# Side-chain replacements in a nanobody against an Nse1 homolog

The target was the non-structural maintenance of chromosomes element 1 (Nse1) homolog from Lipomycetaceae.

Target sequence: MSAEERDLTDVHRALIQAFIVNRRFTSQELQKALASILTVSNQIARNDTEVAPEITARDITEEQIDDYIGAANSALYHLDYEIRCLTDSDNSLMWQLQVLE

Starting nanobody, numbered sequentially rather than by an antibody scheme: QVQLVESGGGLVQPGGSLRLSCVASGFPVSFYNMNWFRQAPGKEREFVAGVTAPGGITYYADSVKGRFTVSRDDAKNTVYLQMNSLKPEDTGVYYCKRESYLPGGDLWGQGTQVTVSS

Modelled complex:
Amino acid sequence: MSAEERDLTDVHRALIQAFIVNRRFTSQELQKALASILTVSNQIARNDTEVAPEITARDITEEQIDDYIGAANSALYHLDYEIRCLTDSDNSLMWQLQVLE
Amino acid sequence: QVQLVESGGGLVQPGGSLRLSCVASGFPVSFYNMNWFRQAPGKEREFVAGVTAPGGITYYADSVKGRFTVSRDDAKNTVYLQMNSLKPEDTGVYYCKRESYLPGGDLWGQGTQVTVSS
Repeated sequence: MSAEERDLTDVHRALIQAFIVNRRFTSQELQKALASILTVSNQIARNDTEVAPEITARDITEEQIDDYIGAANSALYHLDYEIRCLTDSDNSLMWQLQVLE
Repeated sequence: QVQLVESGGGLVQPGGSLRLSCVASGFPVSFYNMNWFRQAPGKEREFVAGVTAPGGITYYADSVKGRFTVSRDDAKNTVYLQMNSLKPEDTGVYYCKRESYLPGGDLWGQGTQVTVSS
């Protein structure tokens, strides 16, 4: 497994843990959670004496969201769970951990 | 940076076969539902075949069942469409599509031309 593939695997595991604790996220909350996870992941990939650049919620792209949700759902499938994006009546996005039918 | 590139189209006689390839860059194809669509001149783009991200379940439009097979090779990050027993009605531009988890975020390739003519 390449370093890039390992990073995706580690980030999606942390994302799954976040959804286990808090079953629902607004898009803003999801971006904040991903930014925090990625900041920690970047710090671990460096040695103890280097400071990794902080990643903020606005740095998270839609492509990154798609990739991390895709990775998480691939693992969650085996547990009969998935993370879905729903549109609320005000067109805002809500991400939820749901049981597969 | 992310893209889909279709290839393998061409001119073929009725009853012939073609294999289309859709090479993905910038993301793993195994994370996404992947689909093939086609568009004949003057017609709307129509669904042909797809493969689900989890489970790898394939599904087909009625007009191509038994003749076409969609498959995915995760190691090559490529989706294939094997087209057998081709008919003139199969003529069109064939597009690869990645389904987004976000509304309106689907990614399309530029397409490859398939022409079935005697």

All structures and binding outcomes here were predicted by computer, and none was measured experimentally.

## 1. Positions 31, 32 and 100

The first step changed the binder's phenylalanine 31 to tryptophan, tyrosine 32 to asparagine and serine 100 to glutamine. In CDR1, Phe31 had rested against the target's Asp67, Gly70 and Ala71, while Tyr32 touched Asp66 and hydrogen-bonded to Asp67. Ser100, in CDR3, had hydrogen-bonded to the target's Asp66.

When these replacements were modeled, the complex was greatly destabilized. No reliable pose emerged, and no single replacement could be blamed. The starting design remained the template.

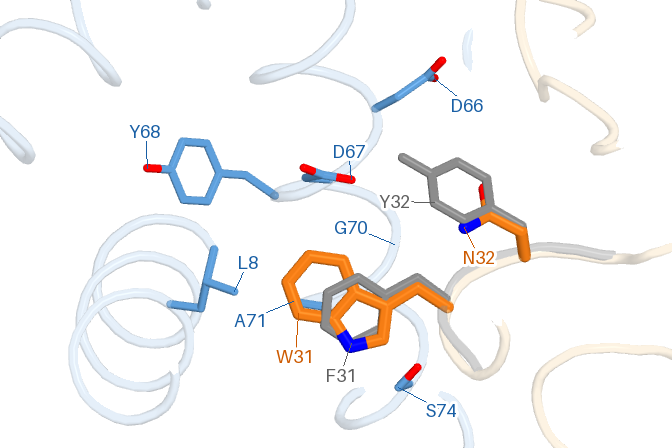
Phenylalanine 31 to tryptophan and tyrosine 32 to asparagine, overlaid on the earlier pose near the target's Asp66, Asp67, Gly70 and Ala71, with old side chains gray, new ones orange and target residues blue. In every panel, a dashed line is a polar contact in that particular model; the text goes by what most predictions agree on, which may be fewer bonds.

## 2. Positions 30 and 102

This step changed serine 30 to arginine in CDR1 and leucine 102 to tyrosine in CDR3. Ser30 had only grazed the target's Ser74, whereas Leu102 lay against its Glu62 and Trp95.

Introduced together, the replacements improved predicted binding, and both entered the template. Arg30 stayed peripheral, but Tyr102 kept the leucine's partners and added the target's Ile65 and Leu93. The larger ring probably filled the space between helix and strands better, although it was never tested alone.

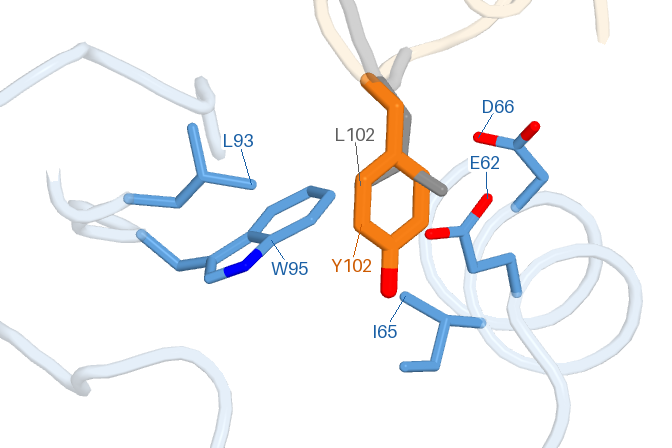
Leucine 102 to tyrosine, with the target's Glu62, Ile65, Leu93 and Trp95.

## 3. Positions 32, 54 and 101

Tyrosine 32 to tryptophan was combined with proline 54 to lysine and tyrosine 101 to phenylalanine. Tyr32 had hydrogen-bonded to the target's Asp67, and Pro54, in CDR2, had touched its Tyr77. Tyr101, in CDR3, had packed against the target's Asp66, Ile69, Gly70 and Trp95, with a backbone hydrogen bond to Asp66.

Following these replacements, the predicted complex was less stable, so the template stood. Lys54 formed a salt bridge with the target's Asp80, and Phe101 reached its Asn73, Glu82, Arg84 and Cys85. However, Trp32 lacked the tyrosine's hydrogen bonds, and the binder's Arg98 traded salt bridges with Glu63 and Asp66 for one with Asp67. The binder seemed to have shifted, with losses outweighing gains.

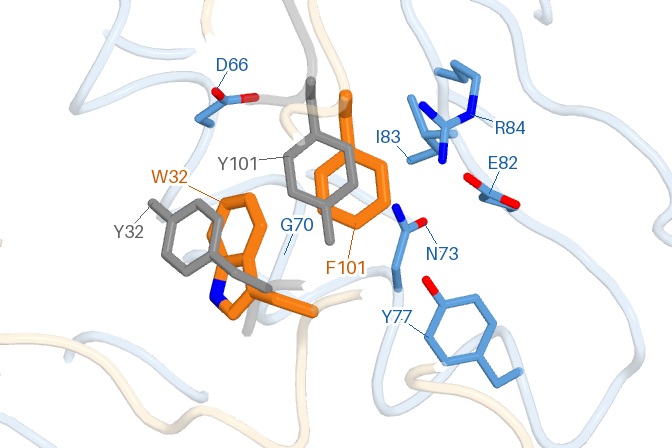
Tyrosine 101 to phenylalanine and tyrosine 32 to tryptophan, with the target's Asp66, Gly70, Asn73, Glu82 and Arg84.

## 4. Positions 98, 100 and 102

Within CDR3, this step changed arginine 98 to lysine, serine 100 to tyrosine and tyrosine 102 to isoleucine. Arg98 had formed salt bridges with the target's Glu63 and Asp66, Ser100 had bonded to Asp66, and Tyr102 had covered Glu62, Ile65, Leu93 and Trp95.

With these replacements, affinity was expected to fall sharply, and the template was kept. The model found no dependable arrangement. Lysine retains the charge but lacks arginine's broad hydrogen-bonding group, though crowding at 100 or lost packing at 102 could equally have mattered.

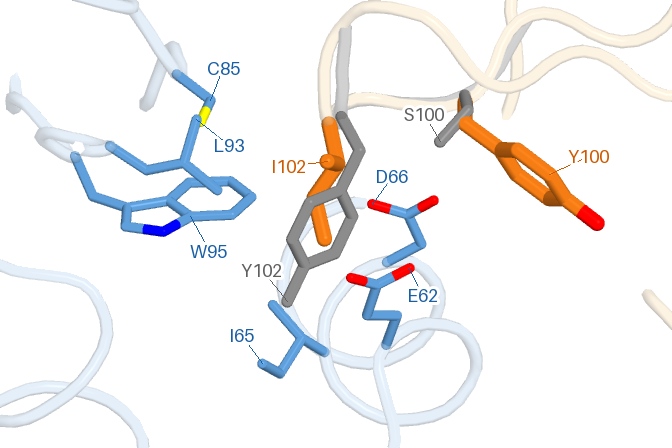
Tyrosine 102 to isoleucine and serine 100 to tyrosine, with the target's Glu62, Ile65, Asp66, Leu93 and Trp95.

## 5. Position 101

The sole replacement was tyrosine 101 to methionine. The binder's tyrosine had lain among the target's Asp66, Ile69, Gly70 and Trp95.

When methionine was modeled there, the complex was severely destabilized, and the template kept its tyrosine. No convincing pose remained. Hydrophobicity alone was apparently insufficient: a flat, rigid ring probably suits the surface over Gly70 better than a flexible chain.

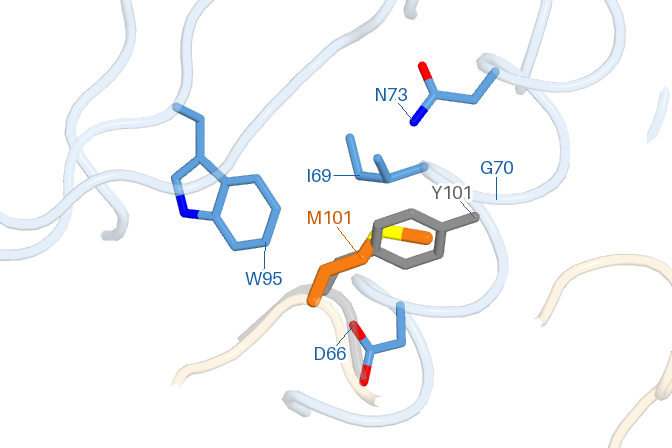
Tyrosine 101 to methionine, with the target's Asp66, Ile69, Gly70 and Trp95.

## 6. Positions 32 and 54

Tyrosine 32 to methionine was paired with proline 54 to phenylalanine. Tyr32 had touched the target's Asp66 and bonded to Asp67, while Pro54 met its Tyr77.

In this binder, the pair badly impaired predicted binding and was discarded. The pose became uncertain. Methionine could not supply the tyrosine's polar bonds, a plausible cause, but the added bulk at 54 may also have contributed.

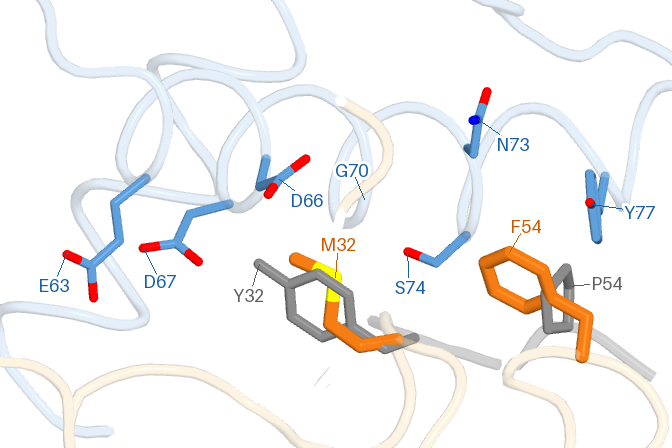
Tyrosine 32 to methionine and proline 54 to phenylalanine, with the target's Asp66, Asp67 and Tyr77.

## 7. Position 32

Here tyrosine 32 to tryptophan was made alone. The tyrosine had hydrogen-bonded to both the side chain and backbone of the target's Asp67.

Following this replacement, the modeled complex was far less stable, leaving the template unchanged. No trustworthy pose was found, although the same tryptophan had docked alongside the other replacements in step 3. Aromatic character was apparently not enough, and the size and hydroxyl of tyrosine probably both mattered.

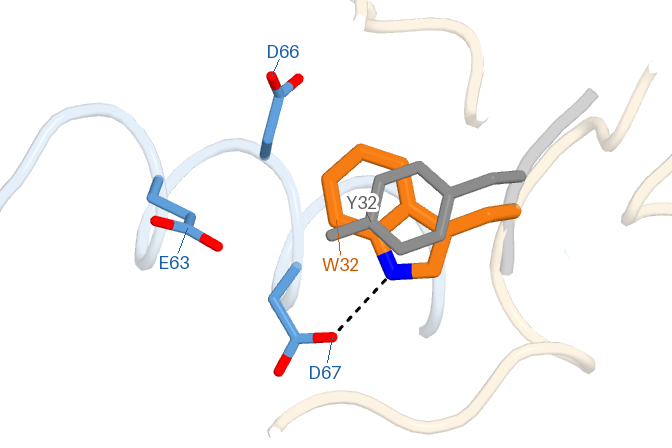
Tyrosine 32 to tryptophan, with the target's Glu63, Asp66 and Asp67.

## 8. Position 27

This step changed phenylalanine 27 to alanine in CDR1. The ring had only brushed the target's Glu63 and Asp67.

With this replacement, affinity was predicted to stay about the same, and the template retained Phe27. Ala27 still grazed the target's Glu63, while Asp66 lost its salt bridge with the binder's Arg98 and gained contact with Tyr102. The phenylalanine seemed to contribute little directly.

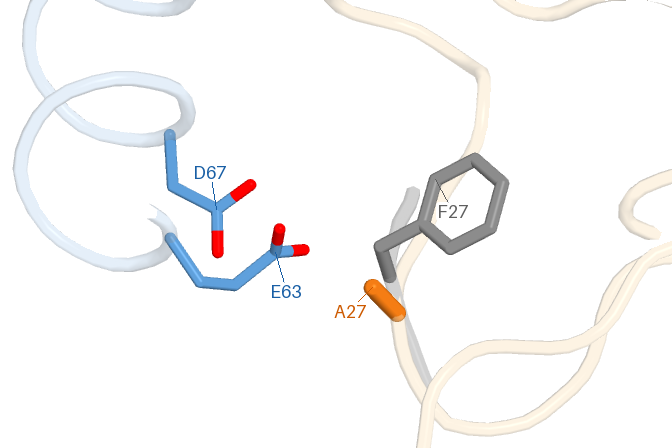
Phenylalanine 27 to alanine, with the target's Glu63 and Asp67.

## 9. Positions 100 and 102

Serine 100 to tyrosine was combined with tyrosine 102 to valine. Ser100 had bonded to the target's Asp66, and Tyr102 had spanned its Glu62, Ile65, Leu93 and Trp95.

When the pair was modeled, the complex was strongly destabilized, and neither replacement was kept. The binder had no well-defined placement. Because Arg98 was untouched, enlarging residue 100 while shrinking residue 102 was disruptive enough by itself, perhaps crowding one site and leaving the other underfilled.

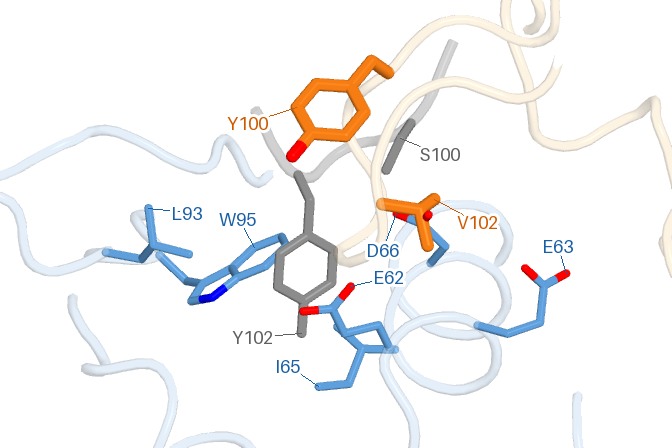
Tyrosine 102 to valine and serine 100 to tyrosine, overlaid on the earlier pose beside the target's Ile65, Asp66, Leu93 and Trp95.

## 10. Positions 32 and 54

This step changed tyrosine 32 to arginine and proline 54 to isoleucine. The tyrosine had engaged the target's Asp66 and Asp67, and the proline its Tyr77.

Once introduced, the replacements weakened predicted binding, so the template stood. Arg32 formed salt bridges with both aspartates, and Ile54 touched the target's Asn73, Ser74 and Tyr77. Meanwhile, the binder's Arg98 lost its bridge to Asp66. The two arginines may have competed, though the contacts did not clearly explain the decline.

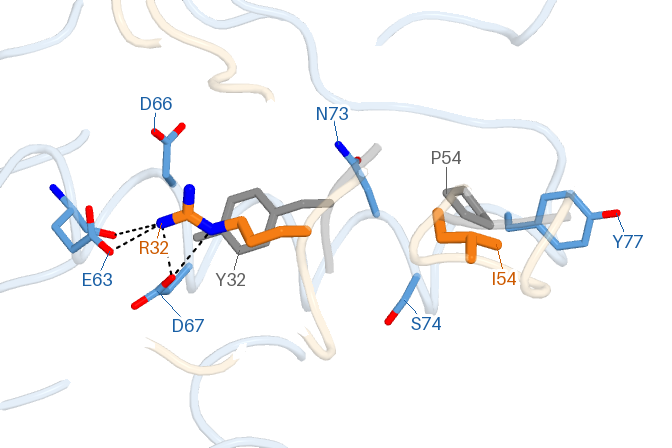
Tyrosine 32 to arginine and proline 54 to isoleucine, with the target's Asp66, Asp67, Asn73, Ser74 and Tyr77.

## 11. Positions 31 and 32

Phenylalanine 31 to proline accompanied tyrosine 32 to asparagine. Together, the two original rings had covered the target's Asp66, Asp67, Gly70 and Ala71.

Following these replacements, the predicted complex was much less stable, and both were dropped. No credible pose survived. Removing both rings probably stripped CDR1 of its packing against the helix, and proline may also have distorted the loop.

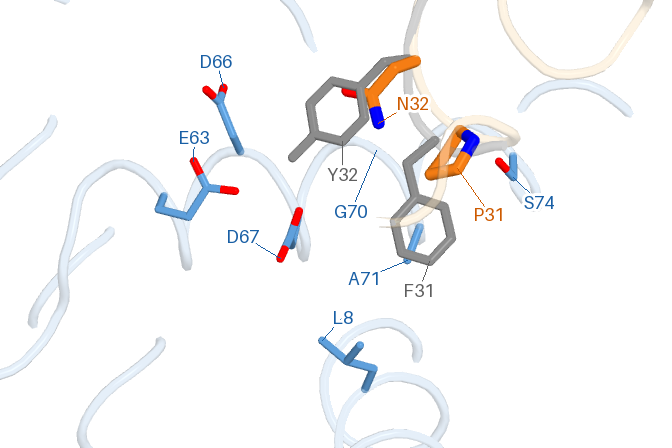
Phenylalanine 31 to proline and tyrosine 32 to asparagine, overlaid on the earlier pose near the target's Asp66, Asp67, Gly70 and Ala71.

## 12. Position 105

This step changed glycine 105 to arginine in CDR3. The glycine had made no lasting contact with the target.

With this replacement, affinity was expected to increase, and Arg105 joined the template. It lay against the target's Glu62 and formed a salt bridge with it, while the binder's Tyr102 gained a backbone hydrogen bond to Asp66. The likely benefit was a complementary charge added without sacrificing an existing contact.

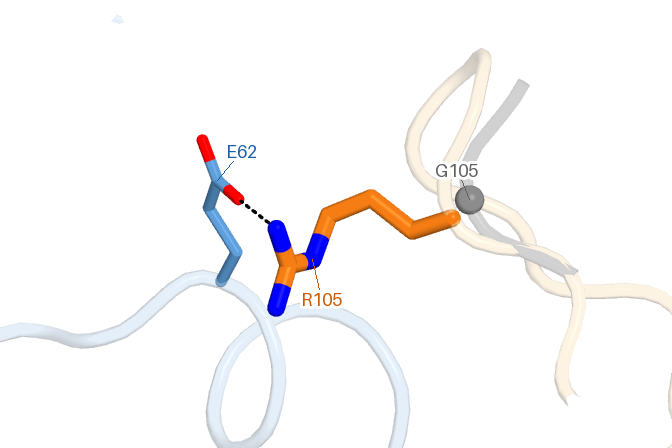
Glycine 105 to arginine, with the target's Glu62.

## 13. Positions 54, 55 and 56

In CDR2, this step changed proline 54 to alanine, glycine 55 to arginine and glycine 56 to alanine. Pro54 had rested on the target's Tyr77, Gly55 had skimmed it, and Gly56 had no persistent partner.

When the three were modeled, the complex was stabilized, and all entered the template. Ala54 kept the Tyr77 contact, while Ala56 stayed clear of the target. Arg55 hydrogen-bonded to the Tyr77 backbone and formed a salt bridge with Asp80 in a target loop. Tyr77 also gained packing from the binder's Ala53 and a hydrogen bond from Tyr101. The arginine and a reshaped loop may both have helped, but their effects were not separated.

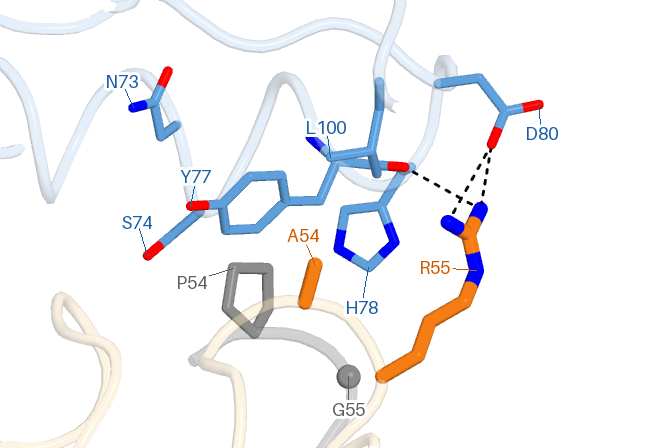
Proline 54 to alanine and glycine 55 to arginine, with the target's Tyr77 and Asp80.

## 14. Positions 27 and 28

Phenylalanine 27 to isoleucine was paired with proline 28 to aspartate in CDR1. Both original residues had lightly touched the target's Asp67, and Phe27 also Glu63.

Placed in this binder, the pair impaired predicted binding and was not adopted. Neither new residue held a target contact. The binder also lost packing from Phe31 to Asp67 and from Ala53 to Tyr77, along with Arg55's bridge to Asp80. Since alanine at 27 had been tolerated, suspicion fell on losing the rigid proline or adding negative charge near an acidic helix, though isoleucine was not ruled out.

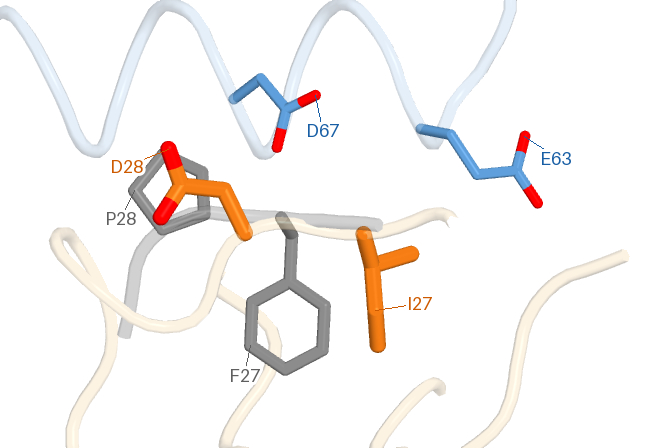
Phenylalanine 27 to isoleucine and proline 28 to aspartate, with the target's Glu63 and Asp67.

## 15. Positions 53, 100 and 101

This step changed alanine 53 to proline, serine 100 to glycine and tyrosine 101 to arginine. Ala53 had touched the target's Tyr77, and Ser100 had bonded to Asp66. Tyr101 had packed against the target's Asp66, Ile69, Gly70 and Trp95 and hydrogen-bonded to Asp66 and Tyr77.

Following these replacements, the computed complex was far less stable, and the template was retained. Pro53 still met Tyr77, but Gly100 lost the serine's hydrogen bond. Arg101 formed a salt bridge with Asp66 while giving up Gly70 and Tyr77. The binder's Tyr32 and Arg98 lost bonds to Asp66, and Tyr102 lost one to Glu62. The new charge pair apparently could not make up for the disrupted network.

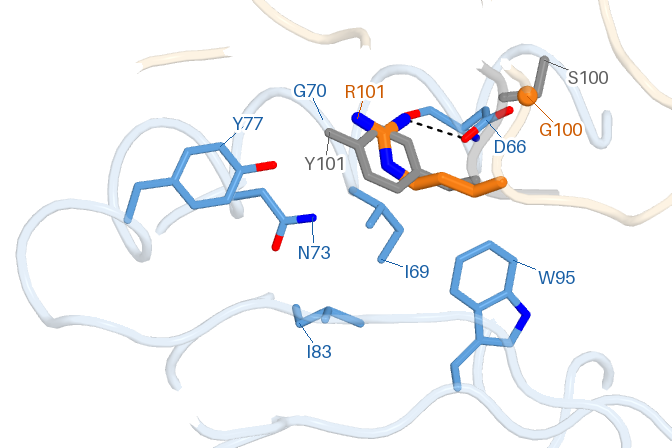
Tyrosine 101 to arginine and serine 100 to glycine, with the target's Asp66, Ile69, Gly70, Tyr77 and Trp95.

## 16. Position 98

The replacement was arginine 98 to histidine in CDR3. The arginine had formed salt bridges with the target's Glu63 and Asp66.

With histidine in place, affinity was predicted to decrease, so the template kept Arg98. His98 scarcely reached the target's Asp66, and the binder's Tyr102 lost its hydrogen bond to Glu62. Shorter and mostly neutral, histidine was probably unable to engage the acidic pair.

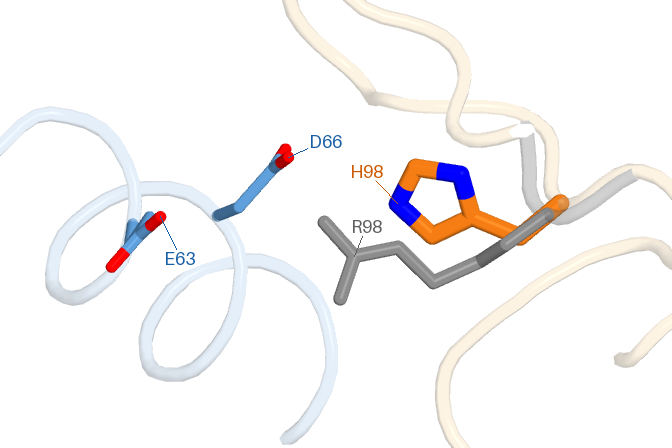
Arginine 98 to histidine, with the target's Glu63 and Asp66.

## What the predictions favored

The best design was the template from step 13, carrying Arg30, Ala54, Arg55, Ala56, Tyr102 and Arg105. Its interface was modeled with confidence, and its predicted binding was far better than that of the starting nanobody.

Final sequence: QVQLVESGGGLVQPGGSLRLSCVASGFPVRFYNMNWFRQAPGKEREFVAGVTAARAITYYADSVKGRFTVSRDDAKNTVYLQMNSLKPEDTGVYYCKRESYYPGRDLWGQGTQVTVSS

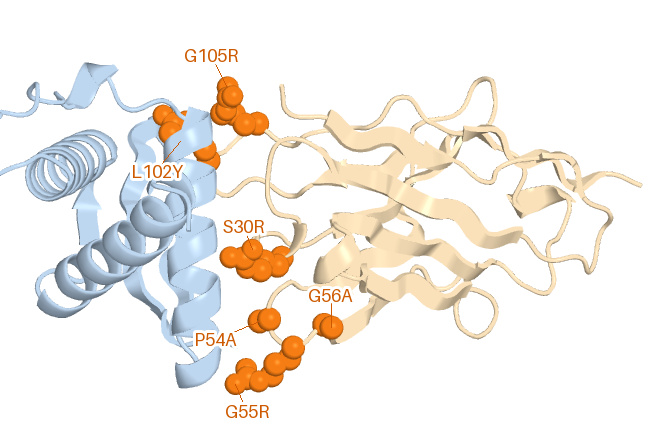
The whole final complex, with the target pale blue, the binder pale orange and side chains that differ from the start as orange spheres.

The predictions favored aromatic rings along the target's helix and neighboring strands. The binder's Phe31 covered Gly70 and Ala71, Tyr101 lay over Ile69, Gly70 and Trp95, and Tyr102 reached Ile65, Leu93 and Trp95. Around the target's Asp66 and Asp67, they favored the hydrogen bonds of Tyr32 and the small, polar Ser100. Single replacements gave the firmest evidence for keeping Tyr32, Arg98 and Tyr101.

They also favored long, positive side chains facing the target's acids: Arg98 for Glu63 and Asp66, Arg105 for Glu62, and Arg55 for Asp80, with small alanines at 53 and 54 against Tyr77. Designs fared worse when they traded an established ring for a charge or a smaller side chain at the core, changed Ser100, or put an aspartate at 28, although most of those changes came in combination. Against this target, the models preferred an intact aromatic, hydrogen-bonded core, with new positive charges at positions that had been making little contact.